A tryptophan at the end of a short strand stood out in the site on this target, a DUF192 domain-containing protein from Rhodobacter. A 64-residue minibinder was modelled against it. Every structure and binding outcome here was computed, and none came from measurement.

Target sequence: MRRGLGLTALALWAGAASGADCDRPGLAAALQEQGPAVLCIAGAKGPVRLSVEIADTEAERERGLMGRRDLPPGTGMIFIYPTPRRVAFWMHDTPLPLDMLFIEAGGGIETLHENARPFDDTPIWSAGPVRYVLEIAGGQAAALGLRPGQRVLPLD

Starting binder sequence: MTRKEKYKKAKKALKKYLKQQIKDNGIEGNKKKRDEVEKAVQVVLFEVARKLLPVPMVDLDFDD

In silico complex, binder last:
């Protein structure tokens, strides 16, 4: 194990959690490690930290959270598009209620749809081009104080 | 032909239709009108996707 070279993140992450939770490596680092990403949002009740699975290929996005029966508080899935585009989401084969956050390229939450009903075929449209969509368990956006206009970091 | 192949073919046809509507209505220089037409075509694309694809989301972008 190489100590002190490029791997100080383990100790710093534990120590930095108290003072720099939102300075953790973002989506780029998580993609390299094939692990969940840590996202931060400066919410009305203070910083919100989420551990998210990544859907960044067409196949991953098409699967999404279909068939998923649990999504613990503080977790979610971030859908990543190569360029900003209009998207529509629906609850096809999705048994969990979800909150959906539609996120612009700069990380701003454009719109938020709360408590999408399981298996509901009603489409949920992005208002304009988005680069990311964040899905979390239904009710979590309200519980965490997440609102349009807040910024999700890091998304690089 | 698979359902996904049918969807991709329909999307290409709708992209051509969109371009033709922009030309036929002479709105190449009118961003608001182009956007309105594009959104209407995207509604059609979504309905095609809902019929053909077992997925929880649709990419509505025509710019490939």

The tryptophan was the target's W90. Binder P56, V58 and L60 made backbone hydrogen bonds with target W90, A88 and R86, respectively, while the binder's second helix rested on target W90 and W125. Each candidate carried binder replacements made on the baseline, the best design up to that point.

## Candidate 1: D35E

D35E left the binder's predicted hold on the target as it was. In the second helix, D35 had formed a salt bridge with target R86, whereas the longer glutamate found no lasting partner. The bridge therefore seemed dispensable, and the starting design remained the baseline.

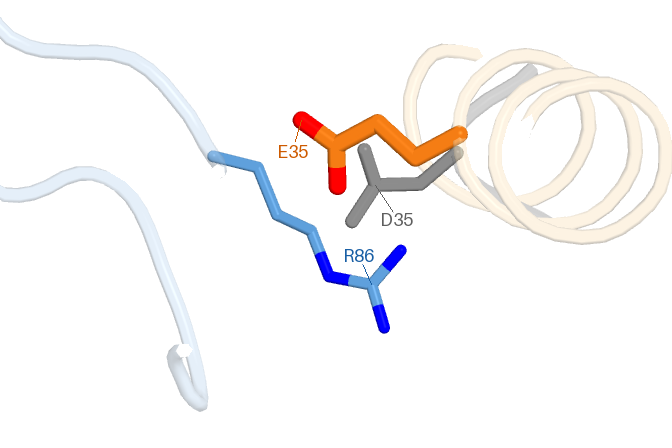
D35E is shown near target R86, with the old side chain gray, the new one orange and target residues blue. In every panel, a dashed line is a polar contact in that particular model; the text follows the consensus of the predictions, so the two can differ.

## Candidate 2: V58W

The V58W variant was predicted to keep the affinity of the baseline. Either residue at this strand position bonded to target A88 through the backbone, which probably explained the tolerance. The large indole added no contact of its own and was not kept.

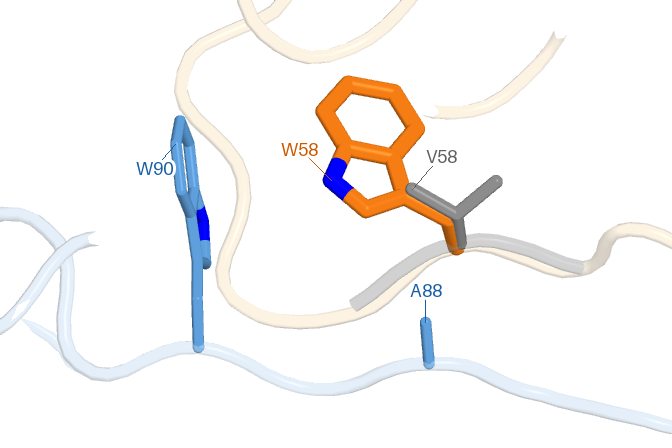
V58W is shown with target A88 and W90.

## Candidate 3: D61S

All told, the D61S variant was modelled to bind no differently. Serine lay against target R85 just as aspartate had, suggesting that this loop contact did not require a negative charge. The baseline retained D61.

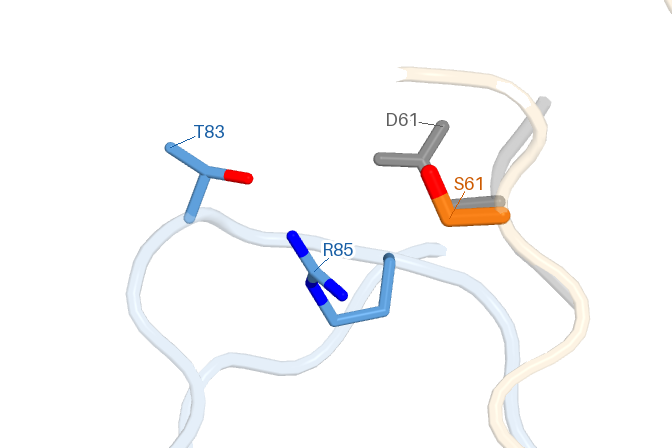
D61S is shown with target T83 and R85.

## Candidate 4: P56R

For predicted binding, P56R was inconsequential. The loop proline had rested on target E62 and M66. Arginine preserved the backbone bond to target W90 and added, among other contacts, a hydrogen bond to T94 and a salt bridge with E135. The cost of ordering a flexible residue in place of rigid proline may have offset these gains, and P56 stayed.

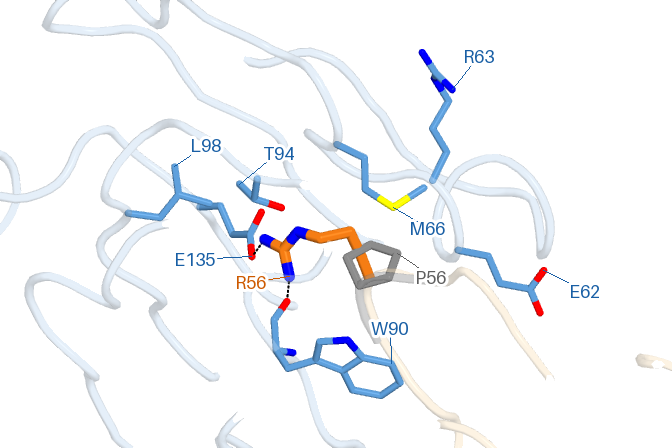
P56R is shown among target residues including M66, W90, T94 and E135.

## Candidate 5: E38K

In the prediction, E38K appeared neutral. The glutamate, in the second helix, had only grazed target R86, and lysine made no stable contact. There was apparently little for the charge reversal to disturb, and the baseline was unchanged.

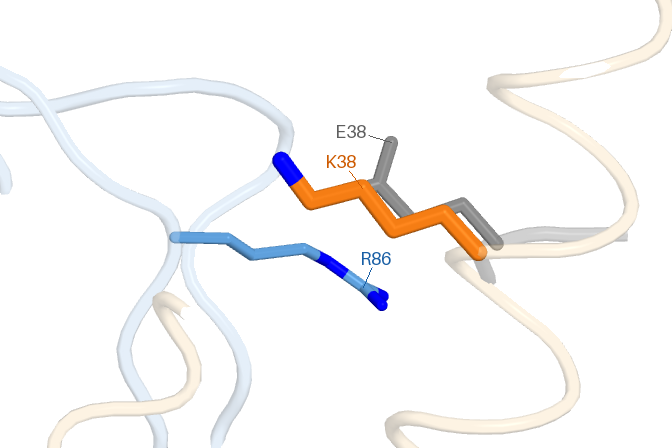
E38K is shown beside target R86.

## Candidate 6: L53F and M57Q

Of the baseline and the variant with L53F and M57Q, the better predicted binder was the baseline. Loop residue L53 had scarcely reached target W90, but M57, on the strand, had nestled against target R61, Y81 and F89. The variant could not be placed reliably. Polar glutamine may have suited those aromatic neighbours poorly, although the two replacements were not separated. Neither was kept.

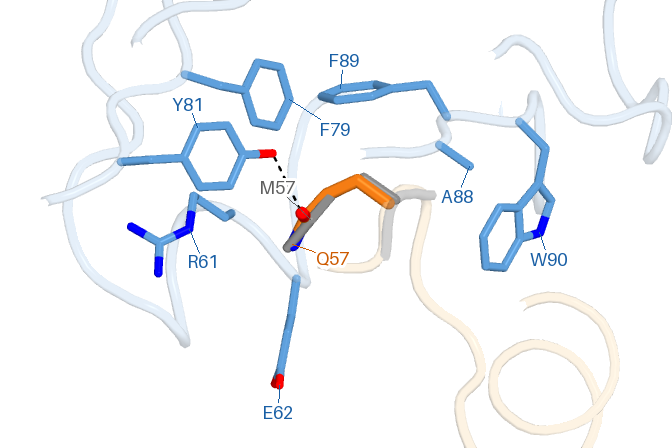
M57Q is shown among target residues including R61, Y81 and F89.

## Candidate 7: V55N

V55N loosened the binder's predicted hold. The loop valine had leaned on target E62 while its backbone bonded to target W90. With asparagine the binding geometry became uncertain, so the cause could only be inferred: a short polar side chain may have replaced valine's packing poorly. The baseline stood.

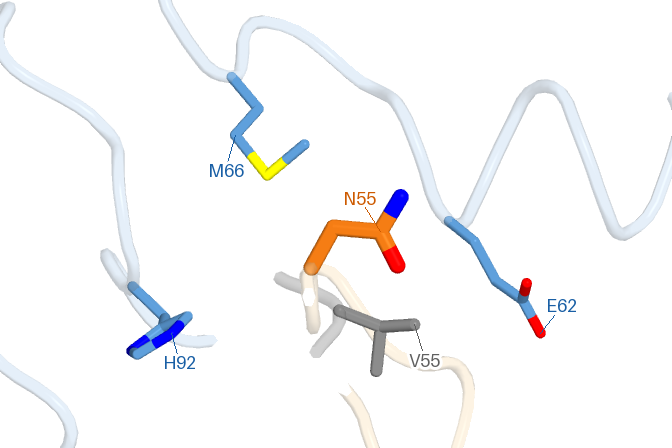
V55N is shown with target E62, M66 and H92.

## Candidate 8: R50F

The R50F variant was expected to lose affinity. R50, in the second helix, had lain against target W90, and a cation can interact favorably with an indole ring. Phenylalanine removed that possibility, though no dependable model of the complex emerged to confirm this explanation. It was discarded.

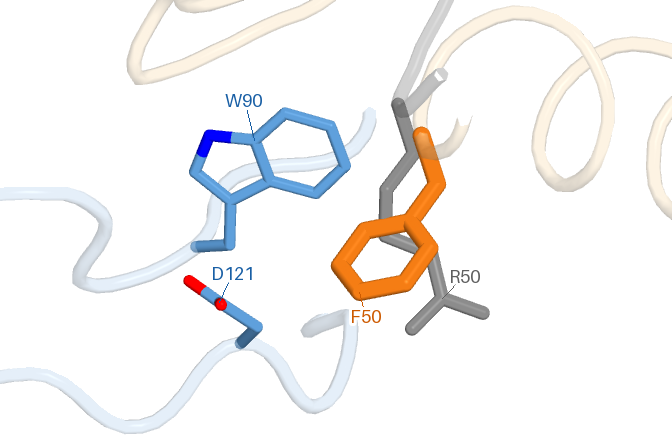
R50F is shown with target W90 and D121.

## Candidate 9: P54D

Overall, the P54D variant was computed to bind more strongly. The loop proline had only brushed target E62, M66 and H92, whereas aspartate formed a hydrogen bond with H92. That bond, perhaps helped by a freer backbone, apparently outweighed the like charge of nearby target D93. This variant became the baseline.

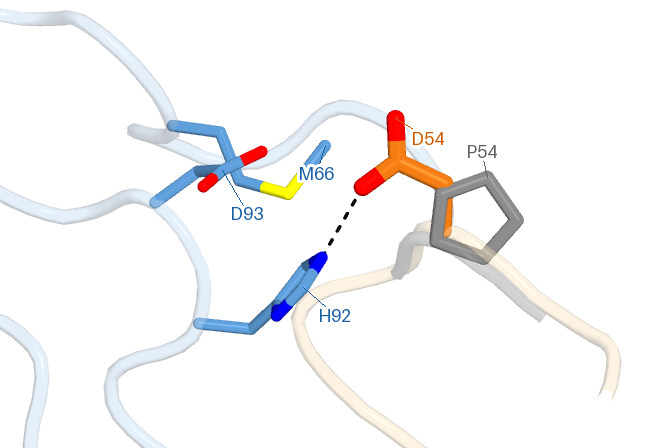
P54D is shown with target M66, H92 and D93.

## Candidate 10: K4R and R50Q

For predicted binding, K4R with R50Q was very harmful. K4, in the first helix, had formed salt bridges with target E58 and E62, and R50 had rested on target W90. The variant settled into no trustworthy arrangement. Since K4R preserved charge and R50Q removed it, the latter was the likelier cause, but neither was tested alone. Both were dropped.

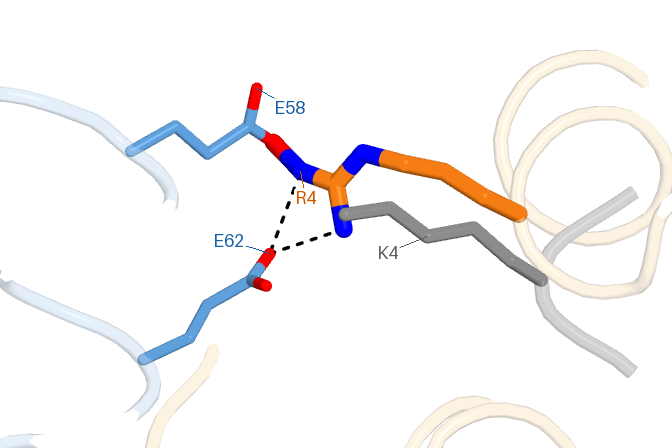
K4R is shown with target E58 and E62.

## Candidate 11: V55R and M57F

V55R with M57F appeared to boost modelled binding. In the loop, arginine kept valine's packing against target E62 and added a salt bridge to it, although the backbone bond to target W90 dropped out of this model. On the strand, phenylalanine took over methionine's contacts with target R61, Y81 and F89, plausibly a good setting for a ring. Either replacement could have supplied the gain, and both joined D54 in the baseline.

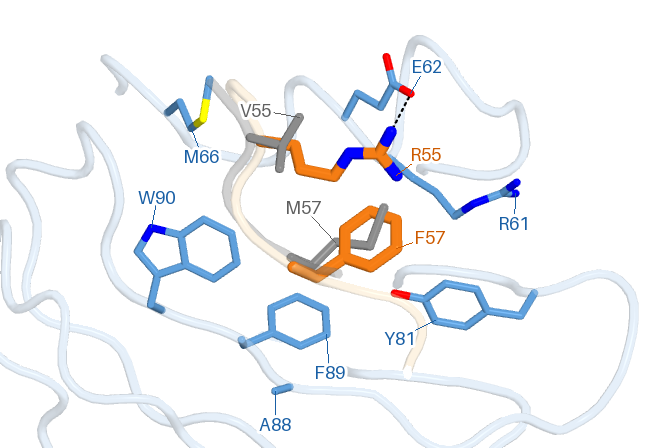
V55R and M57F are shown among target residues including R61, E62, Y81 and F89.

## Candidate 12: D54N and R55P

Between the baseline and the variant with D54N and R55P, the prediction favored the baseline by far. Asparagine still touched target H92 but lacked aspartate's hydrogen bond. Proline regained a backbone bond to target W90 while giving up the packing and salt bridge with E62. Losing two polar links from one loop probably accounted for the decline, in unknown shares, and the pair was rejected.

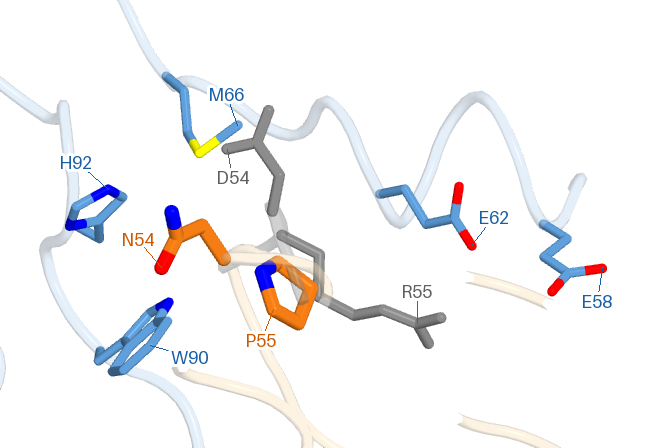
D54N and R55P are shown among target residues including E62, W90 and H92.

## Candidate 13: R55S and L60G

R55S with L60G left the computed hold far looser. Serine touched target E62 but could not form a salt bridge. In the loop after the strand, glycine kept the backbone bond to target R86 but lost leucine's packing against R86, V87, A88 and W125. Backbone pairing alone seemed insufficient, though the loss could not be assigned to one replacement. Neither was carried forward.

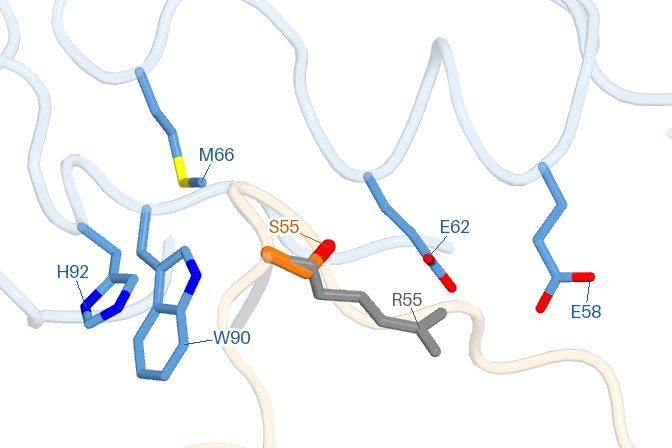
R55S is shown among target residues including E62 and W90.

## Candidate 14: K39T

The K39T variant was predicted to lose much of the baseline's affinity. K39 had stretched from the second helix to lie against target W125, and with threonine the binder's placement became unreliable. This short, branched residue may have failed to reach the ring or unsettled the helix. K39 stayed.

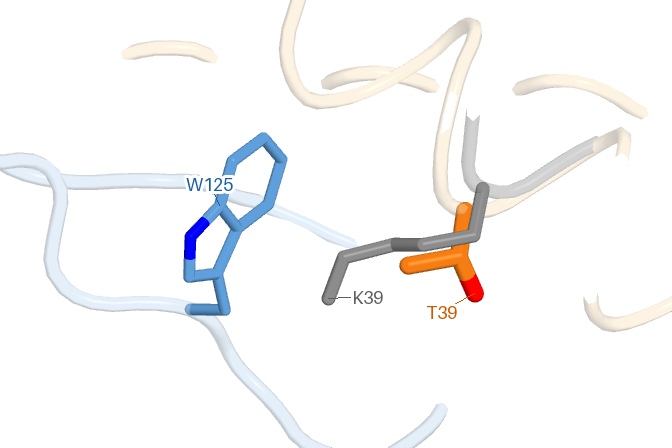
K39T is shown beside target W125, with the variant laid onto the baseline's pose.

## Candidate 15: P56K

On balance, the P56K variant was modelled to bind more weakly. Lysine kept the backbone bond to target W90 and gained a salt bridge with E135, but exchanged proline's packing on target E62 and R63 for G64 and F89. The contacts did not readily explain the decline. Arginine had reached the same glutamate without benefit on an earlier baseline, so proline's rigidity may have been worth at least as much as that bridge. P56 was retained.

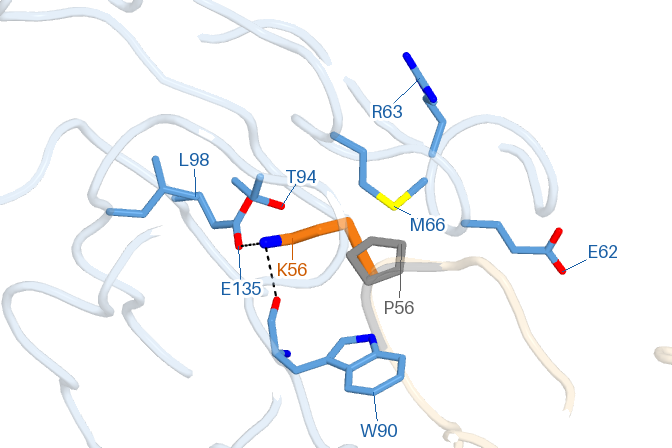
P56K is shown among target residues including E62, R63, W90 and E135.

## Candidate 16: L60Q

For computed binding, L60Q was severely damaging. Leucine had fitted between target W125 and the stretch from R86 to A88, while the glutamine variant had no well-defined position on the target. An amide is costly to bury without hydrogen-bond partners, so the result, like that with glycine, suggested a need for nonpolar bulk. The baseline kept L60.

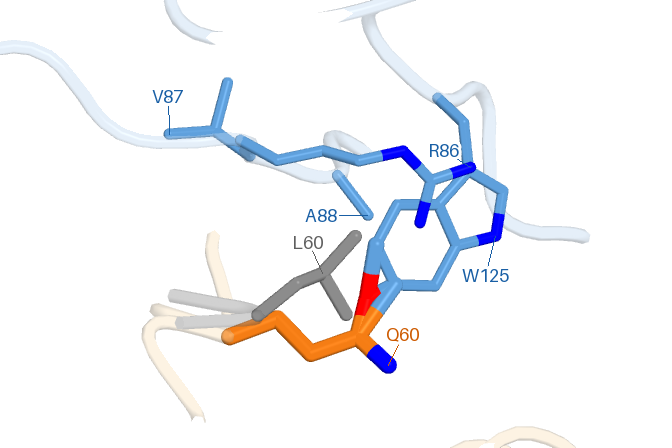
L60Q is shown with target R86, V87, A88 and W125.

## Candidate 17: D59Y

D59Y appeared to compromise predicted binding greatly. The strand aspartate had packed against target R85 and formed a salt bridge with it. Tyrosine gave no credible complex, leaving open whether lost charge or added bulk was responsible. It was set aside.

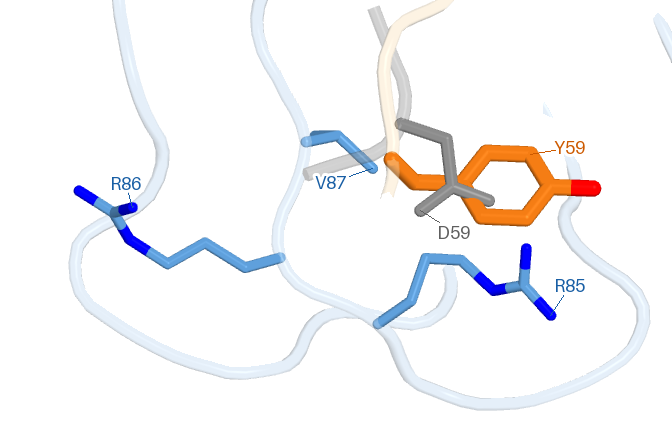
D59Y is shown with target R85, R86 and V87.

## Candidate 18: R50K

Of the baseline and the R50K variant, the better predicted binder was the variant. In this baseline, R50 touched target D121 but no longer W90, whereas lysine reached both from the second helix. Elsewhere, binder D61 and D63 gained salt bridges with target R85. The slimmer side chain may have fitted better while preserving the charge that phenylalanine and glutamine lacked. R50K was adopted.

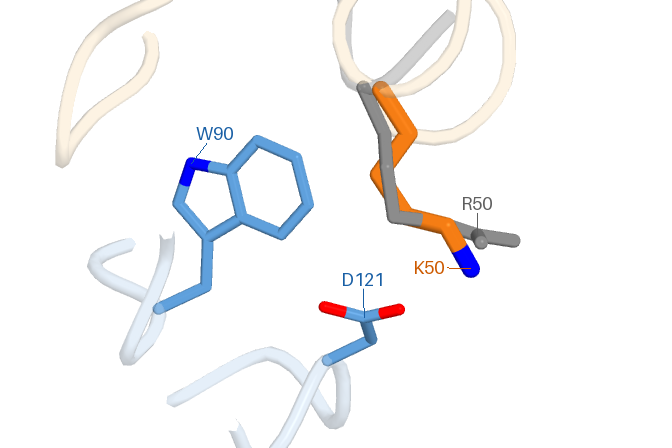
R50K is shown with target W90 and D121.

## The resulting design

The best design combined P54D, V55R, M57F and R50K, and its predicted binding was far better than that of the starting design.

Final binder sequence: MTRKEKYKKAKKALKKYLKQQIKDNGIEGNKKKRDEVEKAVQVVLFEVAKKLLDRPFVDLDFDD

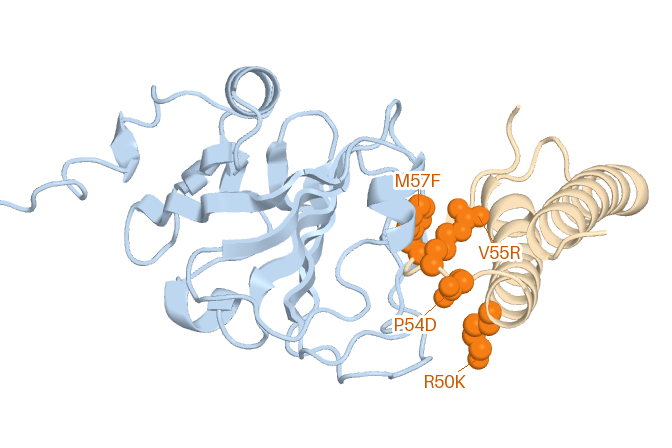
The whole final complex is shown with the target pale blue, the binder pale orange and the side chains that differ from the start as orange spheres.

The predictions favored a binder whose backbone at positions 56, 58 and 60 paired with target W90, A88 and R86, surrounded by close packing. That packing came from proline at 56, a large nonpolar residue at 57 against target Y81 and F89, and leucine at 60 against target W125. The second helix covered both target tryptophans, with K39 and V43 on W125, and F46 and a cation at 50, preferably lysine, on W90. Binder V43 and F46 were never varied, so their roles rested on contacts alone.

Around this core, the preferred designs placed aspartate at 54 by target H92, arginine at 55 by target E62 and aspartate at 59 by target R85. Positions 35, 38, 58 and 61 each tolerated the one replacement tried on the starting design. The predictions argued against a polar residue at 60, threonine at 39, asparagine at 55 and aromatic residues in place of the charges at 50 and 59, and, less certainly, against glutamine at 57. They also gave no reward for trading the proline at 56 for an extra salt bridge.